A tryptophan on one of the target's helices, beside another tryptophan and near two phenylalanines, is the most distinctive residue of this site. The target is an FCP1 homology domain-containing protein from Leptolinea, possibly just one domain of it, and the binder is a 66-residue minibinder. All structures and binding outcomes here are computed, not measured.

Target sequence: MNYLMIRQKIDQFNSNGGNSPDPSHPRILIFTEGTVLGYRHWWEFFQVKNYVPIGRCVEKILGWEKQGAQIVYLTSCRKQADVAAIRDILVGAGFPGCCLYYRGQNEEYHYIAEQIVPDVLIEDDCRSIGGRRNWTITYIQPEIKERIHSIVVPEFHGIDHLPADLSALLT

Starting binder: MSLPEIMALMRLLVSTFTSEDEADDFFRRAIRFRYLHGGEPPDEFFEFARAQYEAARERIRRRRRR

Modelled complex:
Amino acid sequence: MNYLMIRQKIDQFNSNGGNSPDPSHPRILIFTEGTVLGYRHWWEFFQVKNYVPIGRCVEKILGWEKQGAQIVYLTSCRKQADVAAIRDILVGAGFPGCCLYYRGQNEEYHYIAEQIVPDVLIEDDCRSIGGRRNWTITYIQPEIKERIHSIVVPEFHGIDHLPADLSALLT
Amino acid sequence: MSLPEIMALMRLLVSTFTSEDEADDFFRRAIRFRYLHGGEPPDEFFEFARAQYEAARERIRRRRRR
């Protein structure tokens, strides 16, 4: 799978995929653009480097990691320079987690989600571009989908409304 | 920044695209933005973005056909 490191890997995190065998250390896969990254101004959309964190999402995710969550991200960007720009935004803003995944040629988001098999998948509703047809959870194989707790947030609203308590997030 | 300056920067960026996925991703962002801001930016700006997108796709397709 294609990914960039957000910070140096420390022993306790496996970036190769597979579901967590320990329920006290759930893996959370979080989409970036539209979910936790947004724009300040309408004219900024054409440049990936202009993305900024939405609300207090970094604080929220840090709280989940402190409680034992294993955090990984998935960007919509495909071009290496753009993926690197998103990685730099995540690092510069203090996002926790190890890895920023991205699609290669002819890959779909659900290919990546099916290899990771996260305990929680957080994505936005993509209402502007077709809604549910663009949700990653829609295309995940049924057997794998039933292992994933899907959370869909309103496009560009961020995640501040989600539970701070990790056990509550899982239900 | 003025609308002409924004449009010039957009044209420059779109001219660098080398794959249809890149162009499609750009236009998808334009659609998301227009939907969320309810008719802002102006229609002229959106139609310019569409034209840049369509030109980029055709340029890329021609290069793939050789």

Every edit is made in the binder, on the current lead, which is at first the starting sequence.

Problem: What happens when Glu22 goes to Gln and Tyr35 to Leu?

Solution: The design scores below the current lead. In the lead, both residues sit in helix 2, with Glu22 forming a salt bridge to target Lys79 and Tyr35 packing against target Arg127 and Ser128. The edits remove a charge and an aromatic ring, but the new pose is too uncertain to show which matters.

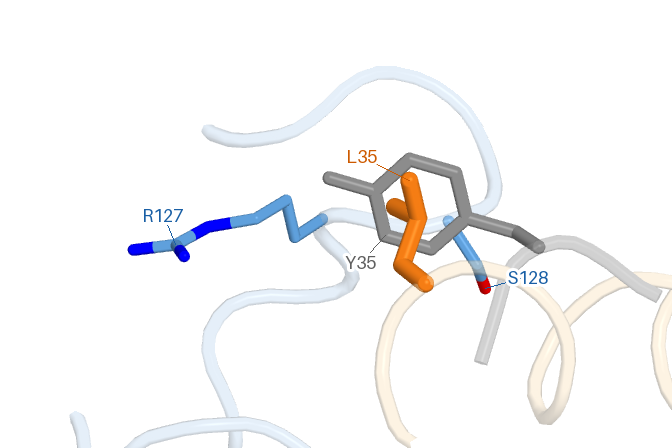
Tyr35 to Leu near target Arg127 and Ser128, with the old side chain gray, the new one orange and target residues blue. These views use one predicted model apiece and draw its polar contacts as dashes; the text counts only contacts that most of the models share.

Problem: How does the binder fare with Phe26 to Leu and Arg32 to Glu, both in helix 2?

Solution: Computed binding goes down, and no reliable pose emerges. In the lead, Phe26 rests on target Phe45, while Arg32 forms salt bridges with target Asp124 and Glu155. Glutamate would plausibly be repelled there, although the smaller residue at 26 may also contribute.

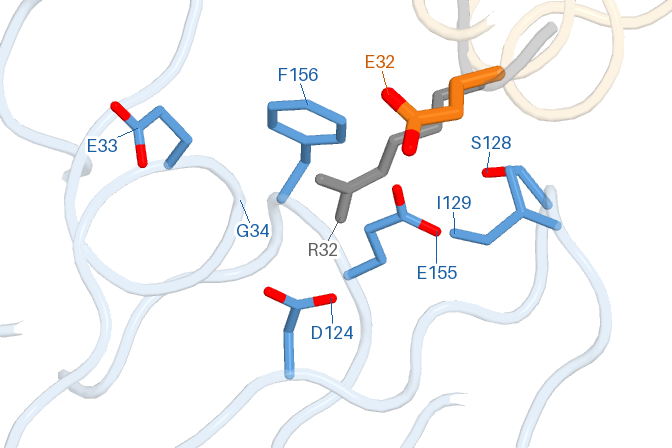
Arg32 to Glu, with target Asp124, Ile129, Glu155 and Phe156.

Problem: What comes of Ala30 to Leu, Tyr35 to Trp and Phe45 to Tyr?

Solution: The score is about the same, so the lead stays. Each larger side chain keeps its partners: Leu30 meets target Phe45, Trp35 meets target Arg127 and Ser128, and Tyr45, in helix 3, meets target Trp42 and Phe45. The extra bulk seems to fit without adding much.

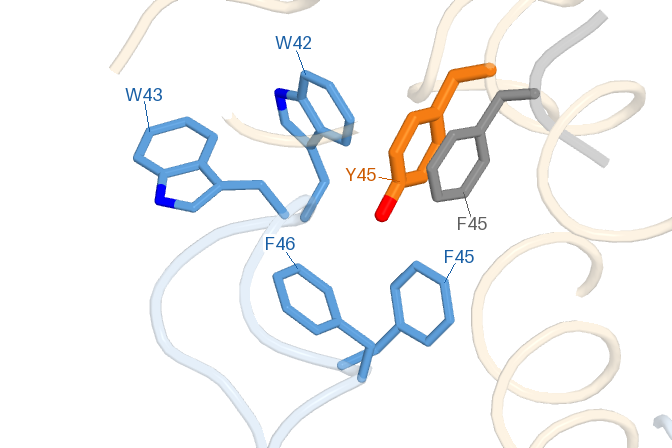
Binder Phe45 to Tyr, with target Trp42, Trp43, Phe45 and Phe46.

Problem: What do Phe33 to Val and Gly38 to Ser do?

Solution: The modelled interaction gets much stronger, and this design becomes the current lead. Val33, in helix 2, keeps the phenylalanine's contacts with target Trp42 and Phe45 and adds Tyr39. In the following loop, where glycine had no steady partner, Ser38 hydrogen-bonds to the backbone of target Arg40. Binder Arg32 also gains a hydrogen bond to the backbone of target Glu33. A compact valine may let the helix settle better among the aromatic rings, but neither edit is tested alone.

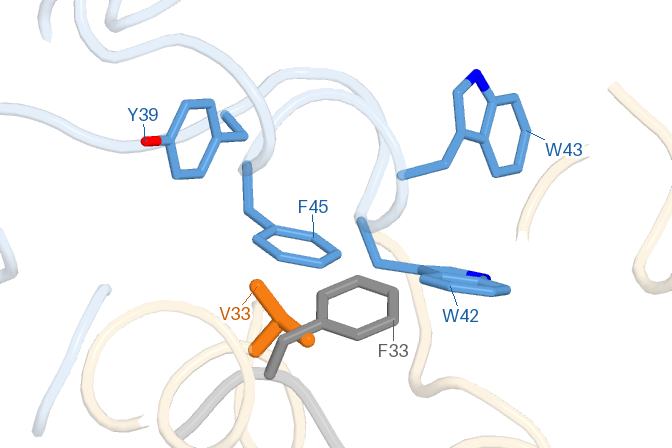
Phe33 to Val among target Tyr39, Trp42, Trp43 and Phe45.

Problem: Where do Asp21 to Gln and Tyr35 to Ser leave the design?

Solution: It scores level with the current lead and is set aside. Gln21, in helix 2, hydrogen-bonds to target Arg78, where aspartate had no lasting contact. Ser35 trades packing on target Arg127 and Ser128 for a hydrogen bond to Glu155, suggesting that this position can do without a ring.

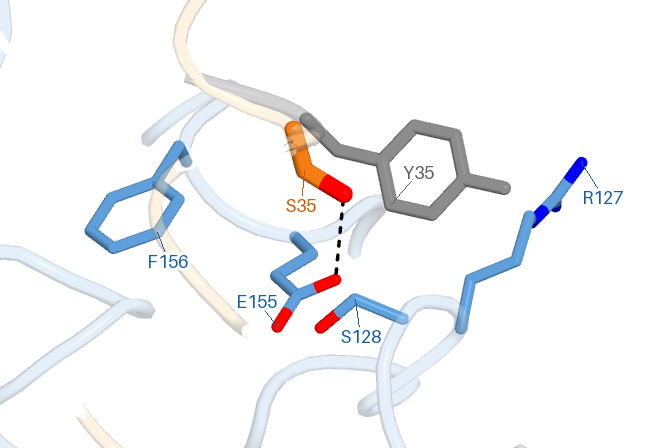
Tyr35 to Ser, with target Arg127, Ser128, Glu155 and Phe156.

Problem: What is the effect of Asp25 to Glu and His37 to Trp?

Solution: Computed binding hardly moves, and the lead stands. In helix 2, Asp25 grazes target Arg78, while Glu25 finds no steady partner. In the loop, His37 only brushes target Phe156 and His157, whereas Trp37 spreads across Gly38, Tyr39, Ile54 and Phe156. The contacts do not explain why this broader packing brings no gain.

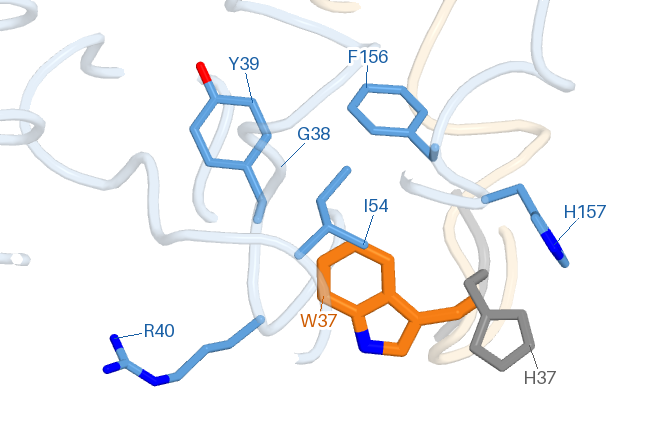
His37 to Trp, with target Gly38, Tyr39, Ile54 and Phe156.

Problem: What follows from Leu13 to His, Asp21 to Gln and Tyr53 to Ser?

Solution: The design roughly ties with the current lead, which is kept. His13, in helix 1, packs against target Phe46, which leucine only skimmed. Gln21 reaches target Arg78, Gln105 and the Asn106 backbone, while position 53 in helix 3 stays off the interface. Binder Arg29 loses its hydrogen bonds to the backbone of target Phe45 and Phe46, perhaps offsetting the gains.

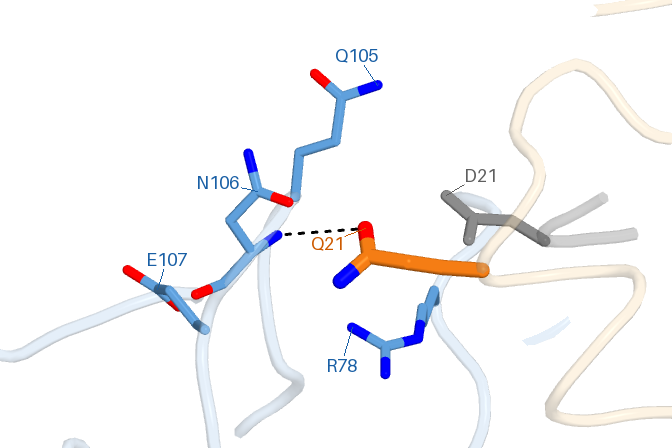
Asp21 to Gln, with target Arg78, Gln105 and Asn106.

Problem: How do Leu9 to Ala and Tyr35 to His compare with the current lead?

Solution: The modelled interaction is essentially unchanged, and the edits are dropped. Ala9, in helix 1, still touches target Phe46. His35 leaves target Arg127 but stays on Ser128 and hydrogen-bonds to its backbone. Binder Arg29 again loses its bonds to the target backbone, so contacts seem to be exchanged with little net effect.

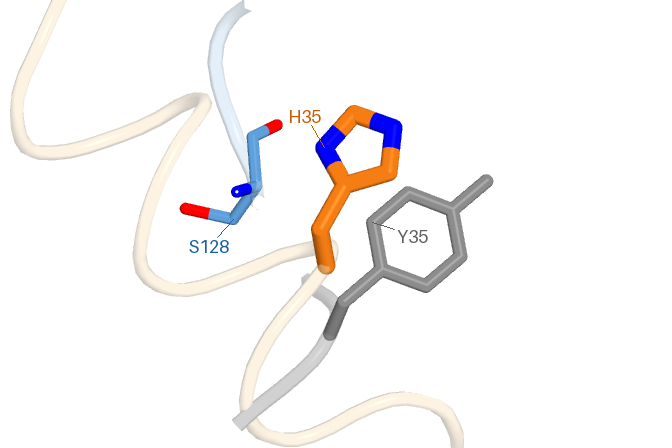
Tyr35 to His beside target Ser128, with the old binder laid onto the new pose.

Problem: What happens with Glu22 to Gln and Tyr35 to Pro?

Solution: This design is far inferior by the score. Gln22 loses the salt bridge to target Lys79, and Pro35 lies against target His41 and Trp42 instead of Arg127 and Ser128. Proline cannot donate a backbone hydrogen bond, so it may distort the end of helix 2, though its effect is not separated from that of Gln22.

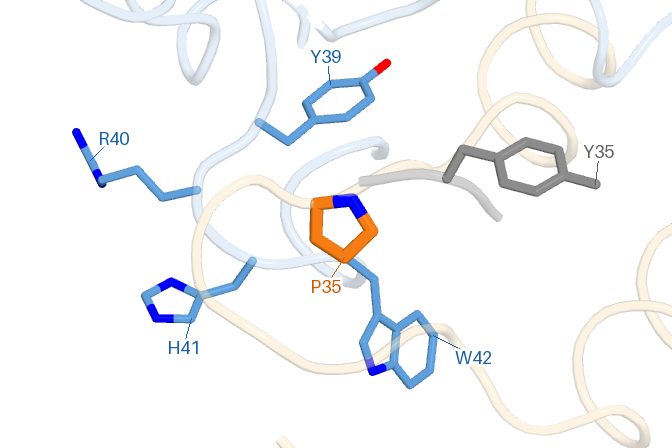
Tyr35 to Pro near target His41 and Trp42, with the old binder laid onto the new pose.

Problem: What do the loop edits His37 to Ala, Gly39 to Asp and Glu40 to Pro achieve?

Solution: Computed binding goes up, making this the current lead. Ala37 packs on target His157, which histidine only brushed. Gly39 merely grazed target Trp42, whereas Asp39 hydrogen-bonds to and packs against target His41. Pro40, like the glutamate before it, hardly touches target Trp42, and binder Ser38 loses its bond to target Arg40. Removing glycine and adding proline may stiffen the loop, but the credit belongs to the edits as a group.

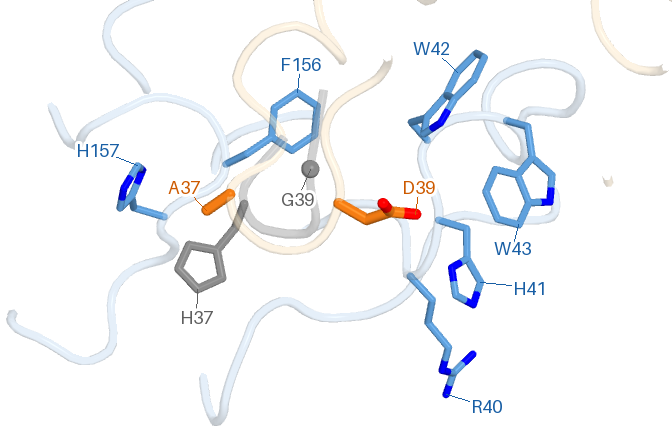
Gly39 to Asp and His37 to Ala, with target His41, Trp42, Phe156 and His157.

Problem: What results from Leu9 to Ile and Glu22 to Thr?

Solution: The pair is predicted to stabilize the complex, and both edits pass into the current lead. Leu9 and Glu22 are by now only lightly in touch with target Phe46 and Lys79, respectively. Ile9 packs against that ring, and Thr22 hydrogen-bonds to the lysine. Binder Met10 also regains target Phe45. Either edit could be responsible, and position 22 appears not to need a charge.

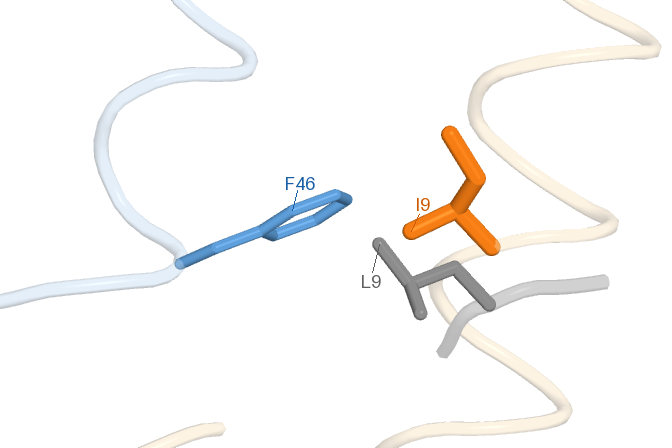
Leu9 to Ile beside target Phe46.

Problem: How does the design respond to Leu3 to Phe and Leu36 to Gly?

Solution: It scores far below the current lead. Phe3, in helix 1, keeps leucine's contact with target Trp42. In the loop, Leu36 lies against target Tyr39, Trp42 and Phe156, but Gly36 retains only a faint touch on Phe156. Losing this hydrophobic side chain is the likelier cause, though binder Asp25 also loses its salt bridge to target Lys79.

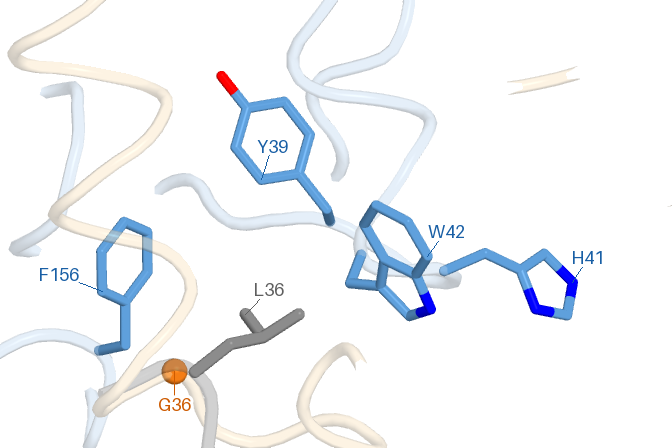
Leu36 to Gly, with target Tyr39, His41, Trp42 and Phe156.

Problem: What is the outcome of Leu13 to His and Ile31 to Leu?

Solution: The modelled interaction gets much weaker. His13 loses leucine's contact with target Phe46, and position 31, in helix 2, shifts from target Ser128 to Ile129. Binder Thr22 and Asp25 both let go of target Lys79. His13 was tolerated in an earlier design, which casts suspicion on Leu31, although the surrounding sequence has since changed.

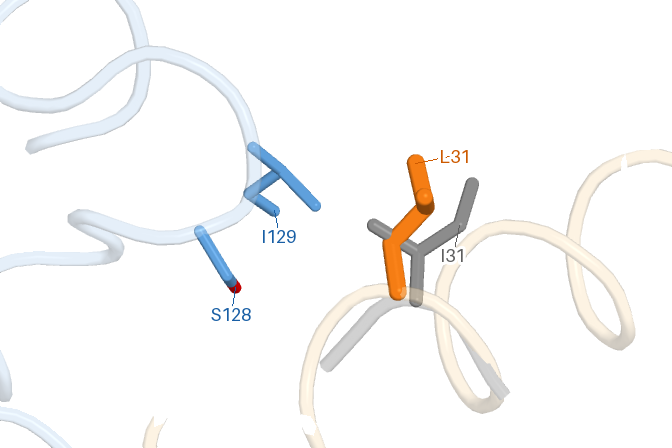
Ile31 to Leu, with target Ser128 and Ile129.

Problem: What if Ile31 to Leu is paired with Leu36 to Gly?

Solution: Computed binding goes down sharply. Leu31 again moves from target Ser128 to Ile129, and Gly36 only skims target Tyr39 and Phe156, missing Trp42. Binder Asp21 and Asp25 form salt bridges with target Arg78 while the links to Lys79 disappear. These new charge pairs apparently cannot make up for what is lost.

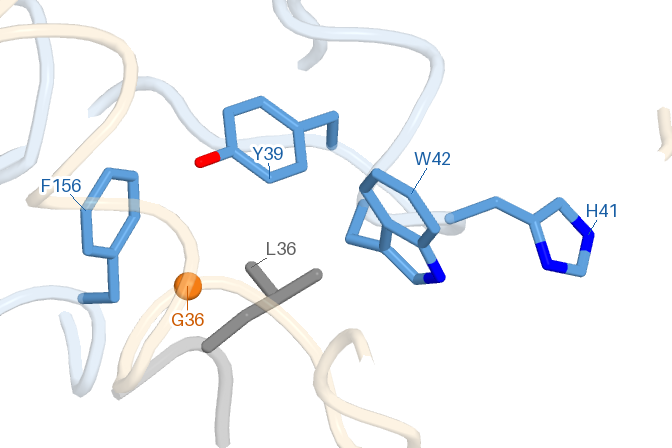
Leu36 to Gly amid target Tyr39, Trp42 and Phe156.

Problem: What do Tyr35 to Pro and Phe45 to Leu bring?

Solution: They are predicted to destabilize the complex greatly. Pro35 again leaves target Arg127 and Ser128 for His41 and Trp42. Binder Leu45 keeps target Trp42 but loses target Phe45. Helix 1 also sheds contacts with target Trp42, Trp43 and Phe46, suggesting that the whole binder sits differently.

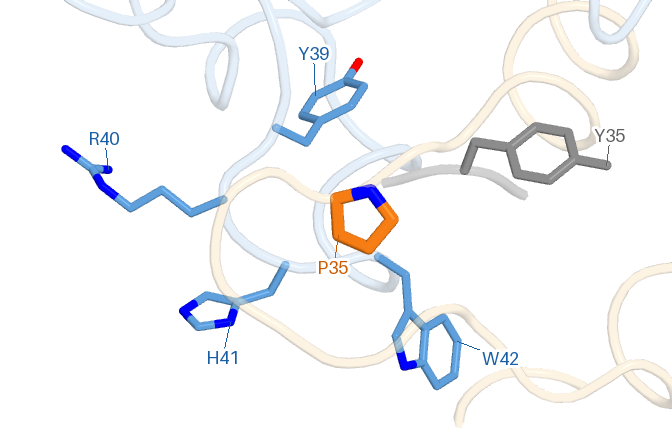
Tyr35 to Pro by target His41 and Trp42, with the old binder laid onto the new pose.

Problem: How do Leu13 to Phe and Pro41 to Gln turn out?

Solution: By the score, the design is far inferior to the current lead. Phe13 only grazes target Phe46, where leucine packed, while Gln41 keeps the loop proline's contact with target Trp42. Such modest contact changes do not explain the drop; a more flexible loop is one possibility.

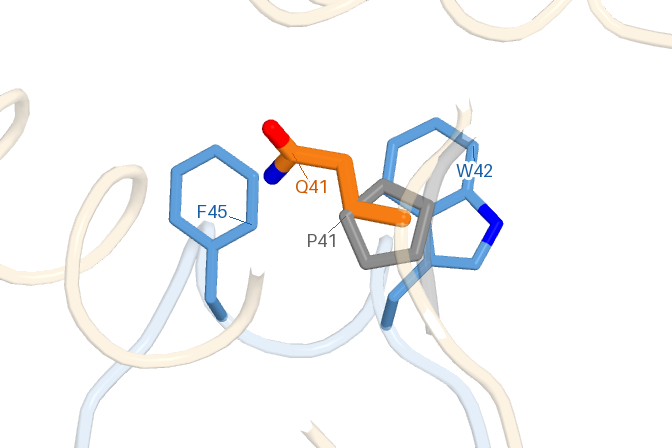
Pro41 to Gln, with target Trp42 and Phe45.

Problem: What happens with Met10 to Glu, Tyr35 to Glu and Asp39 to Ala?

Solution: The design scores far below the current lead and has no dependable pose. In the lead, Met10 in helix 1 packs against target Phe45 and Phe46, Tyr35 against target Arg127 and Ser128, and Asp39 hydrogen-bonds to target His41. A charge suits those phenylalanines poorly and alanine cannot make that bond, but the cost cannot be divided among the edits.

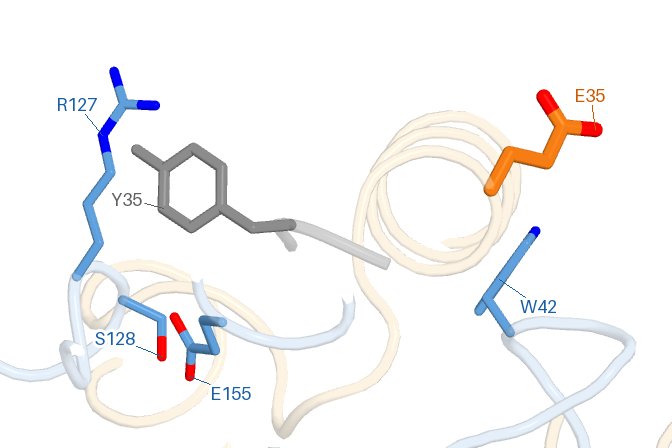
Tyr35 to Glu near target Arg127, Ser128 and Glu155, with the variant laid onto the earlier design's pose.

The best design overall carries Leu9 to Ile, Glu22 to Thr, Phe33 to Val, His37 to Ala, Gly38 to Ser, Gly39 to Asp and Glu40 to Pro. It scores far above the start, with a confidently predicted interface.

Final binder: MSLPEIMAIMRLLVSTFTSEDTADDFFRRAIRVRYLASDPPPDEFFEFARAQYEAARERIRRRRRR

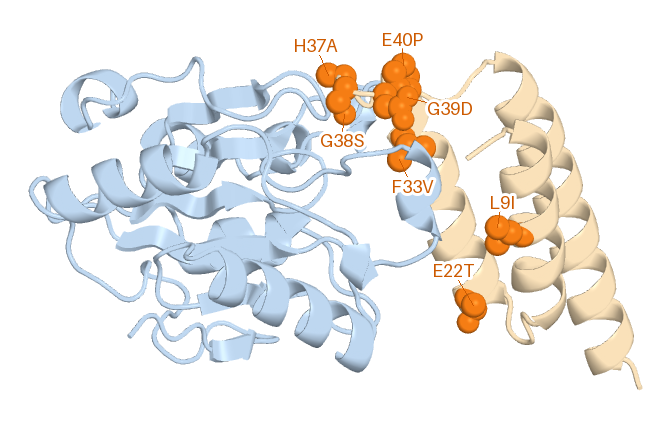
The final complex, with the target pale blue, the binder pale orange and side chains that differ from the start as orange spheres.

The predictions favor hydrophobic cover for target Tyr39, Trp42, Trp43, Phe45 and Phe46. The binder supplies it through aliphatic residues and methionine along helix 1, a compact Val33, Leu36, Pro41 and aromatic rings at 26 and 45. Around this core, they favor binder Arg32 facing target Asp124 and Glu155, Arg29 bonding to the target backbone, Thr22 and Asp25 at target Lys79, and a loop with Ala37 at target His157 and Asp39 at target His41. Binder position 35 appears to accept Tyr, Trp, His or Ser.

The edits to avoid, each seen only alongside others, are chiefly proline at binder position 35, glycine at 36, leucine at 31 and glutamate at 10 or 32. Added bulk or extra peripheral contacts do not reliably improve predicted binding.